# Nanobody design against a bacterial cobalt chelatase

The target is a bacterial cobalt chelatase: MPADTTHPLATKRLVIGHLTVCQGCCCGNTENGRPPVAVEWLKKEWRSRGLLKRVQLTISGCLGPCDLPNVVTVSNESGTQWFGEITEFEQYRDLVDWASRSRDARELLPLPKEFQRHTLHPFRQFDSRADR

The starting nanobody, numbered sequentially along its chain: QVQLQESGGGLVQAGGSLRLSCAGSGRTLSTYNLAWFRQAPGKEREFVSSIWASGNYAVYRDSVKGRFTIARDNAANAVYLQMNSLKPEDTAVYYCAAWERYKGFYYWGQGTQVTVSS

Co-folded model of the target and the binder:
Amino acid sequence: MPADTTHPLATKRLVIGHLTVCQGCCCGNTENGRPPVAVEWLKKEWRSRGLLKRVQLTISGCLGPCDLPNVVTVSNESGTQWFGEITEFEQYRDLVDWASRSRDARELLPLPKEFQRHTLHPFRQFDSRADR
Amino acid sequence: QVQLQESGGGLVQAGGSLRLSCAGSGRTLSTYNLAWFRQAPGKEREFVSSIWASGNYAVYRDSVKGRFTIARDNAANAVYLQMNSLKPEDTAVYYCAAWERYKGFYYWGQGTQVTVSS
């Protein structure tokens, strides 16, 4: 958020970040051989640990990168980081642990380093000579 | 390459129980995410349940929650599906599937028939 208060659309909520988990289209499409998303487990853990006051959780529909399921995003005021090929329960457990630690630290911590290889670039830049 | 063989299917009365087994060979199942699917005549194959290799967490299709339980037994190199309170709509060929972590495709068994009579 800008420090300038001449634009009064500023929430009073003390939310430090937002995790969005894709469920739809290709994400969690077990009928077509895709790994499930641990949606009910995530919701249960978020609720039981009281995380929503600090780290929002949204279960969304399709987020766009249908060739790299399952997709999650992490957002704060600096922008959005995208991650793909999230397919293992330990990754969902790590997201819950990360959210809990971030709440306790009162700032959105970096995800564990193993998530670096899951970084997803959801937008292509139109520079065809450089891209090919 | 892992090979999967289902067993335990059969005819059962509505309200009854069956336990399906899926034995792995060629490779240990301990590193695989495991699942059960089913296909009724004239219908598409549908997901029933899965269990991840790590964390031992299970996911169920809504229509079987509370009635079916998936269980992994790495010592027996097997996965099971305990089916309780069976209904005629559970009639189908049940398939075991294994998905290797981070590899993105399934190995399938040959299927076992479950028939639930009213």

All structures and outcomes here are computed predictions, with no binding measured.

## 1. Gly55Tyr + Tyr106His

Predicted binding with Gly55Tyr + Tyr106His worsens sharply relative to the starting design, our first incumbent. In that binder, Gly55 in CDR2 grazes target Phe89, and Tyr106 in CDR3 rests against target Gly33. The mutant has no reliably modelled binding position. A bulky ring at 55 may crowd the target, or histidine may cover Gly33 less well, but the two changes cannot be separated. Neither is kept.

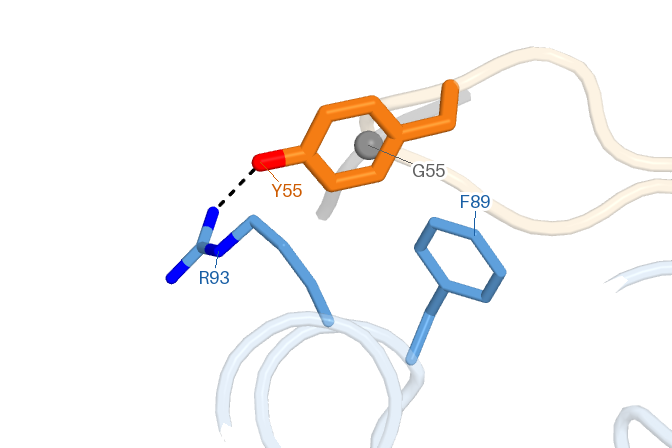
Gly55Tyr near target Phe89 and Arg93, with the old side chain in gray, the new one in orange and target residues in blue. Throughout, dashed lines are the polar contacts of just the one model drawn; some don't hold up in repeat predictions, and the text doesn't count them.

## 2. Trp52His + Tyr106Leu

Incorporating Trp52His + Tyr106Leu is predicted to reduce affinity greatly, so the incumbent stays. Binder Trp52 in CDR2 lies against target Pro36, Ala38, Glu88 and Phe89 and hydrogen-bonds to the Thr87 backbone. The smaller, more polar histidine probably fills this site poorly, while leucine removes the ring facing target Gly33. The mutant's own contacts are too uncertain to read.

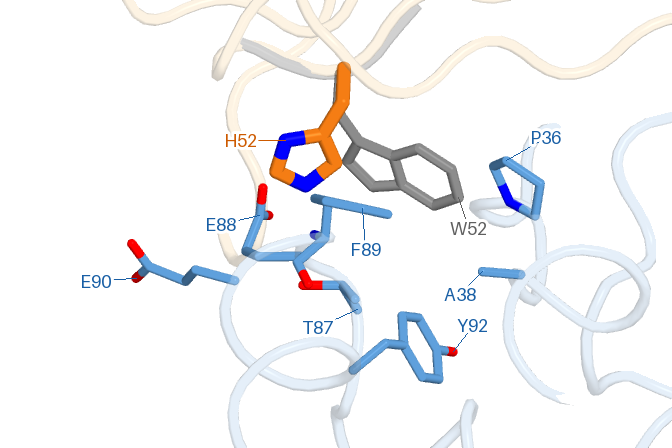
Trp52His laid onto the incumbent's pose, with target Pro36, Ala38, Thr87, Glu88 and Phe89.

## 3. Ser54Arg + Gly55Tyr + Trp99Phe + Tyr106Trp

According to the prediction, Ser54Arg + Gly55Tyr + Trp99Phe + Tyr106Trp makes the binder much worse at holding the target. Two small CDR2 residues that skim target Phe89 become large ones. In CDR3, the ring against target Pro35 shrinks and the ring against Gly33 grows. Crowding is plausible, but no dependable complex emerges to show it. All four changes are discarded.

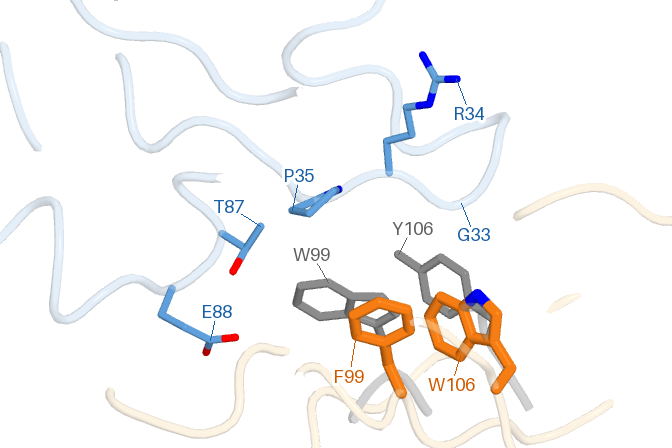
Trp99Phe + Tyr106Trp near target Gly33, Arg34, Pro35, Thr87 and Glu88.

## 4. Gly55Glu + Trp99Arg

Gly55Glu + Trp99Arg is expected to improve binding, and this mutant becomes the incumbent. Where glycine only brushes target Phe89, binder Glu55 sits against it and forms a salt bridge with target Arg93. Binder Arg99 preserves tryptophan's contact with target Pro35, adding a hydrogen bond to the Thr87 backbone and a salt bridge to Glu88. Binder Arg101 gives up its own bridge to that glutamate.

Both new side chains offer a hydrocarbon stem for packing and a charged tip opposite a complementary charge. That probably explains the gain, though we cannot divide it between them.

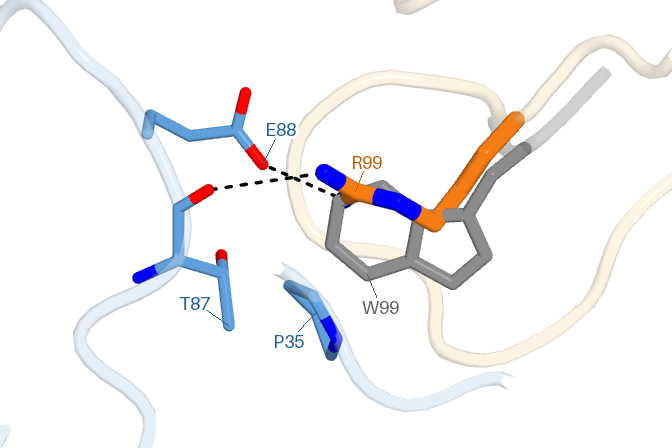
Trp99Arg beside target Pro35, Thr87 and Glu88.

## 5. Ser54Asn + Ala58Pro

Modelled binding with Ser54Asn + Ala58Pro improves, and both CDR2 changes carry forward. In the incumbent, binder Ser54 hydrogen-bonds to target Glu90, which Asn54 only just reaches. Neither alanine nor proline at binder position 58 makes a lasting target contact. The contacts therefore do not explain the gain. Proline restricts backbone motion and might steady CDR2, but that is conjecture.

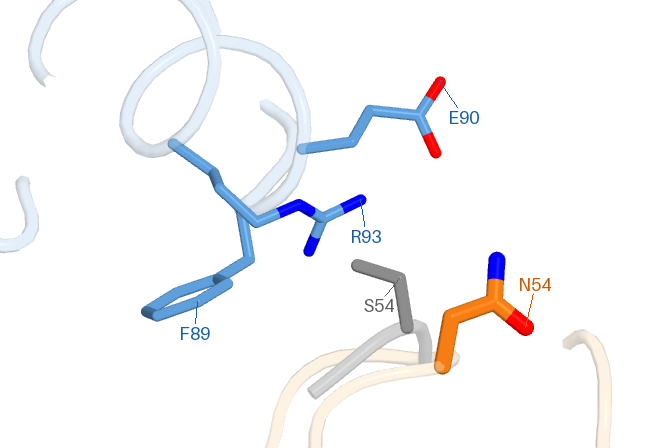
Ser54Asn near target Phe89, Glu90 and Arg93.

## 6. Trp52Tyr + Glu55Gln + Tyr57Lys + Tyr102Ser

Incorporating Trp52Tyr + Glu55Gln + Tyr57Lys + Tyr102Ser lowers computed affinity steeply. The mutant cannot be placed with confidence and is dropped. In the incumbent, Tyr57 in CDR2 leans on target Trp41 and Phe89, while Tyr102 in CDR3 contacts target Glu88 and Gln91 and hydrogen-bonds to Glu90. Both rings disappear, the ring at 52 shrinks, and Gln55 lacks the charge that pairs with target Arg93. Several losses probably add up.

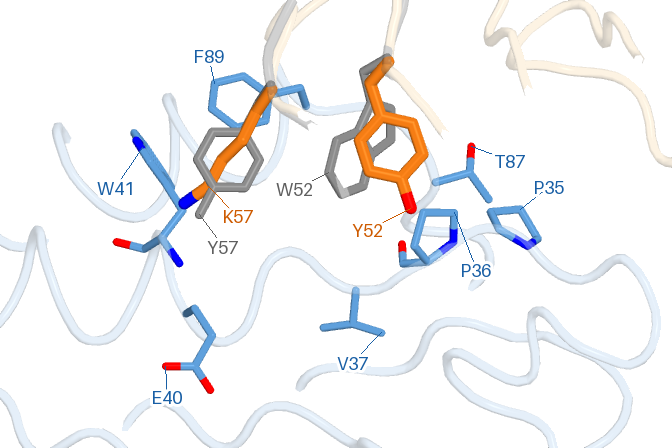
Trp52Tyr + Tyr57Lys laid onto the incumbent's pose, with target Pro36, Glu40, Trp41, Thr87 and Phe89.

## 7. Trp52Phe + Glu55Arg + Arg101Asn + Tyr102Ser

The prediction has Trp52Phe + Glu55Arg + Arg101Asn + Tyr102Ser making the binder far worse at holding the target, so the incumbent stands. Without a trustworthy complex, we reason from the old contacts. Binder Arg55 would face target Arg93 with a like charge, and neutral Asn101 cannot keep the salt bridge to target Glu90. Phenylalanine at 52 lacks tryptophan's hydrogen-bond donor, and serine at 102 lacks tyrosine's reach. Any of these could contribute.

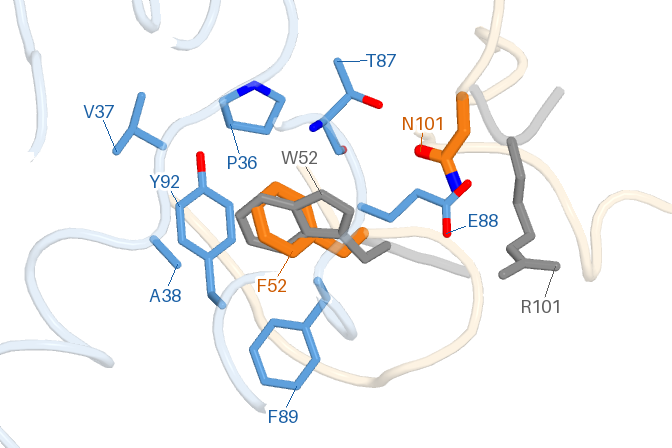
Trp52Phe + Arg101Asn near target Pro36, Ala38, Thr87, Glu88 and Phe89.

## 8. Trp52Phe + Asn56Gly + Gly104Leu + Phe105Asp

Trp52Phe + Asn56Gly + Gly104Leu + Phe105Asp is expected to strengthen binding, and all four changes enter the incumbent. Binder Phe52 still meets target Pro36, Glu88 and Phe89 but loses the Thr87 hydrogen bond and the Ala38 contact, the latter picked up by binder Tyr57. In CDR3, Gly104 only skims target Gly33, whereas Leu104 settles against Pro35, a natural partner for a nonpolar side chain.

Binder positions 56 and 105 have no persistent target contact before or after, and framework Glu46 now lies near the like-charged target Glu31. The new packing may outweigh the costs, but no single change can take the credit.

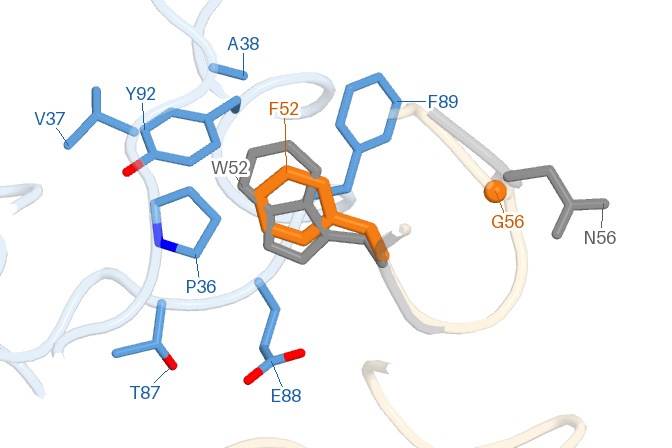
Trp52Phe + Asn56Gly with target Pro36, Ala38, Thr87, Glu88 and Phe89.

## 9. Arg101Gly + Tyr106Trp

Computed binding with Arg101Gly + Tyr106Trp worsens greatly, and the pair is rejected. Binder Arg101 lies along target Glu88 and forms a salt bridge with Glu90; glycine retains only a glancing contact with Glu88. Binder Trp106 stays against target Gly33 and adds a hydrogen bond to its backbone. A likely reading is that this bond cannot repay the loss of a positive charge beside two glutamates, although the larger ring may carry its own cost.

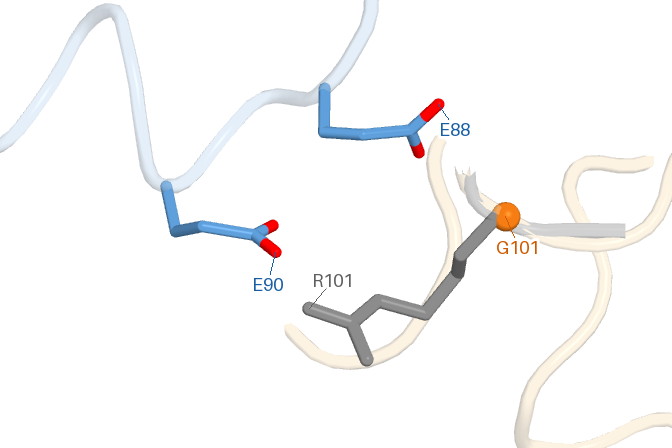
Arg101Gly beside target Glu88 and Glu90.

## 10. Phe52Leu + Arg99Gln + Arg101Ile + Leu104Met

Incorporating Phe52Leu + Arg99Gln + Arg101Ile + Leu104Met is predicted to cut affinity severely, leaving the incumbent in place. The binder loses both arginines that pair with target Glu88 and Glu90. It also gives up the flat ring against target Pro36 and Phe89, and offers Pro35 a more flexible partner. No convincing binding position is found, and the lost charge pairing is a plausible cause.

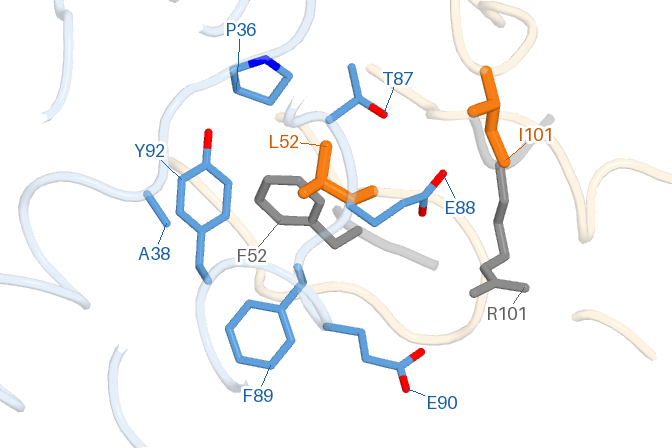
Phe52Leu + Arg101Ile near target Pro36, Glu88, Phe89 and Glu90.

## 11. Tyr102Gly + Leu104Phe

According to the prediction, Tyr102Gly + Leu104Phe makes the binder worse at holding the target, so neither change is kept. Binder Gly102 retains the backbone hydrogen bond to target Glu88, which needs no side chain, but loses tyrosine's packing against Glu88 and Gln91 and its hydrogen bond to Glu90. Binder Phe104 keeps the contact with target Pro35 and also reaches Thr87. That extra surface seems insufficient to replace the tyrosine.

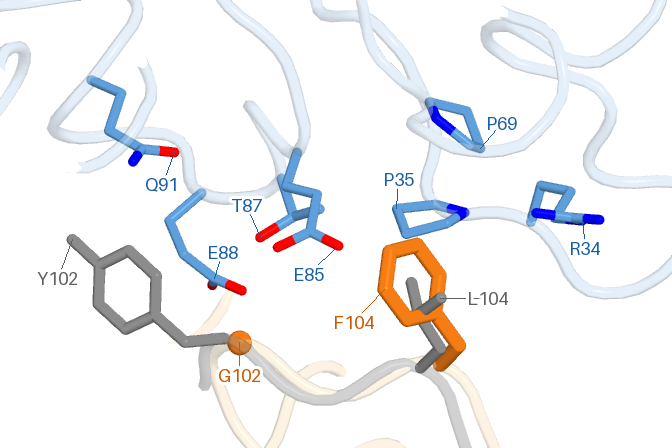
Tyr102Gly + Leu104Phe with target Pro35, Thr87, Glu88 and Gln91.

## 12. Ser50Arg + Glu55Arg + Arg99His + Arg101Gly

Ser50Arg + Glu55Arg + Arg99His + Arg101Gly is expected to weaken binding drastically. The mutant has no well-defined complex and is set aside. The incumbent's salt bridges to target Arg93, Glu88 and Glu90 are all at risk, since binder position 55 reverses charge, histidine at 99 is mostly neutral, and position 101 loses its side chain. Arginine may also be too large at 50 in CDR2, where serine lightly touches target Pro36.

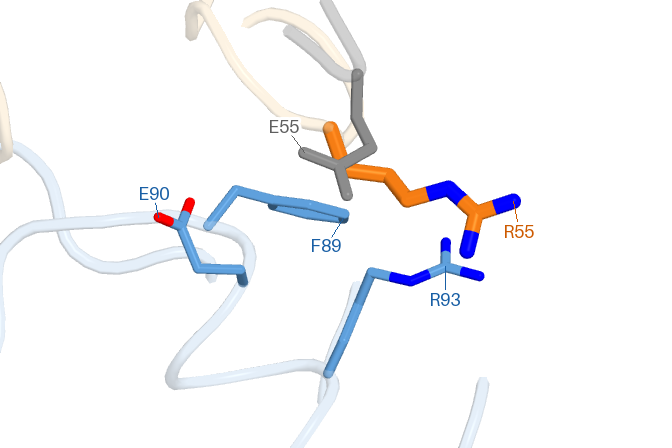
Glu55Arg laid onto the incumbent's pose, with target Phe89, Glu90 and Arg93.

## 13. Ser50Ala + Phe52Leu + Tyr102Phe + Leu104Gly

Predicted binding with Ser50Ala + Phe52Leu + Tyr102Phe + Leu104Gly falls far below that of the incumbent, which remains. The mutant's placement is unresolved. Binder Leu52 and Gly104 would presumably cover less of target Pro36 and Pro35, respectively, and Phe102 has no hydroxyl to offer target Glu90. Alanine at 50 alters only a marginal contact with target Pro36. Thinner packing and a missing hydrogen bond could together account for the drop.

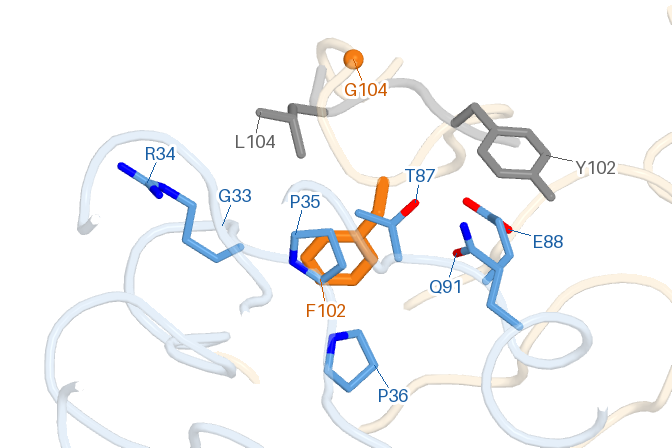
Tyr102Phe + Leu104Gly laid onto the incumbent's pose, with target Pro35, Pro36, Glu88 and Gln91.

## 14. Ser50Ala + Phe52Trp

Incorporating Ser50Ala + Phe52Trp boosts predicted affinity and gives a new incumbent. Binder Trp52 keeps phenylalanine's contacts with target Pro36, Glu88 and Phe89, adds Val37, Ala38 and Tyr92, and restores the hydrogen bond to the Thr87 backbone. Binder Tyr57 lets go of target Ala38, and Ala50, like serine, only grazes target Pro36. The larger ring with its NH donor is the more visible explanation, but alanine may help it settle, and the two are not tested apart.

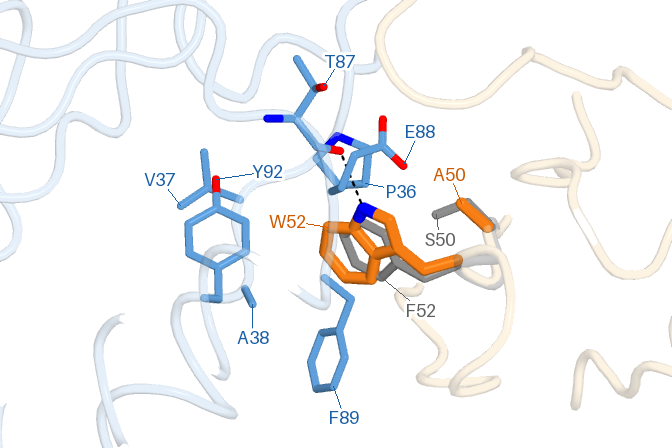
Ser50Ala + Phe52Trp with target Pro36, Val37, Ala38, Thr87, Phe89 and Tyr92.

## 15. Asn33Arg + Tyr57Ile

As modelled, Asn33Arg + Tyr57Ile leaves the binder much less able to hold the target, and it is not adopted. Binder Asn33 in CDR1 hydrogen-bonds to target Glu88. Arginine looks complementary, but that glutamate already engages binder Arg99, Arg101 and Tyr102, so room may be short. Branched isoleucine may also fit target Trp41 and Phe89 less well than a flat tyrosine ring. No reliable complex is available to distinguish these ideas.

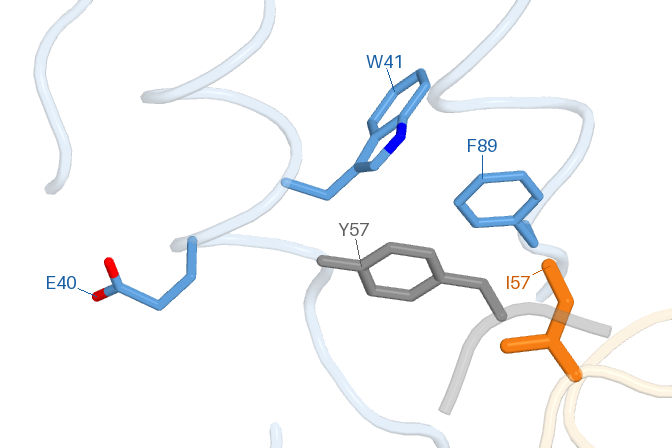
Tyr57Ile near target Glu40, Trp41 and Phe89.

## 16. Arg99Gln + Leu104Gly

Arg99Gln + Leu104Gly is expected to weaken binding greatly, so the incumbent is retained. Both original binder residues rest on target Pro35, and Arg99 also bonds to target Thr87 and Glu88. Glutamine can donate hydrogen bonds but cannot form a salt bridge, and glycine removes leucine's nonpolar surface. CDR3 probably loses grip on both target loops, though the mutant's position is too uncertain to confirm this.

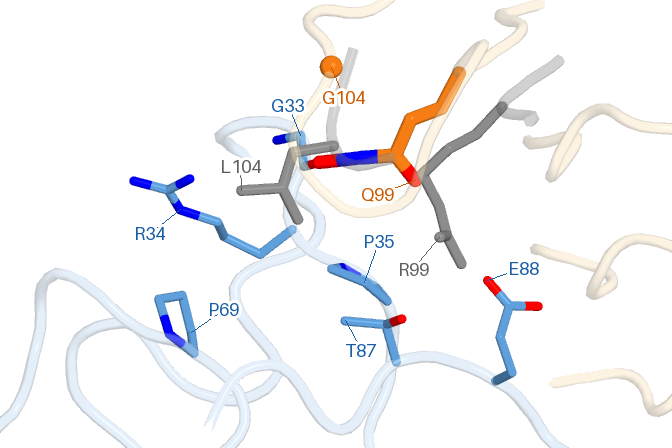
Arg99Gln + Leu104Gly near target Gly33, Pro35, Thr87 and Glu88.

## The final design and what the target wants

Mutant 14 is the best overall, with a confidently modelled interface and far better predicted binding than the start. It carries Ser50Ala + Ser54Asn + Gly55Glu + Asn56Gly + Ala58Pro + Trp99Arg + Gly104Leu + Phe105Asp.

Its sequence is: QVQLQESGGGLVQAGGSLRLSCAGSGRTLSTYNLAWFRQAPGKEREFVSAIWANEGYPVYRDSVKGRFTIARDNAANAVYLQMNSLKPEDTAVYYCAARERYKLDYYWGQGTQVTVSS

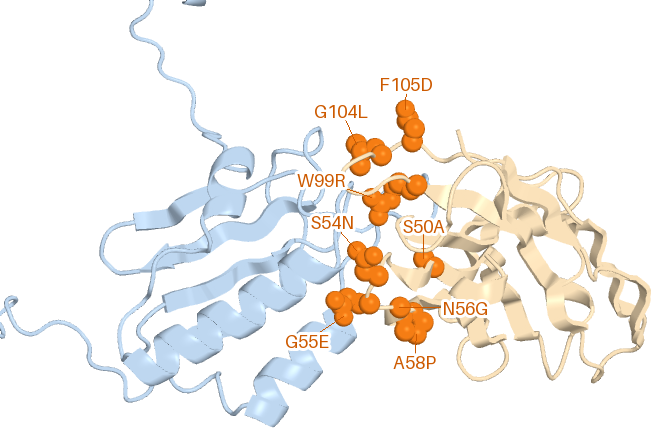
The final complex, with the target pale blue, the binder pale orange and side chains that differ from the start as orange spheres.

For packing, the predictions favor an aromatic residue at binder position 52, with tryptophan reaching furthest across target Pro36, Phe89 and their neighbors. They also favor binder Tyr57 against target Trp41 and Phe89, a nonpolar side chain such as Leu104 on target Pro35, and Tyr106 on target Gly33.

For polar contacts, they favor local matching. Binder Arg99 and Arg101 pair with target Glu88 and Glu90, supported by hydrogen bonds from binder Asn33 and Tyr102, while binder Glu55 pairs with target Arg93. The framework, never varied here, adds Phe47 against target Thr30 and Glu31, and salt bridges from Arg61 and Lys65 to target Glu31 and Glu40, respectively.

The predictions disfavor combinations that remove either CDR3 arginine, put arginine or tyrosine at binder position 55, strip the rings from 52, 57 or 102, or return 104 to glycine. Because every mutant combines changes, each of these preferences remains an inference.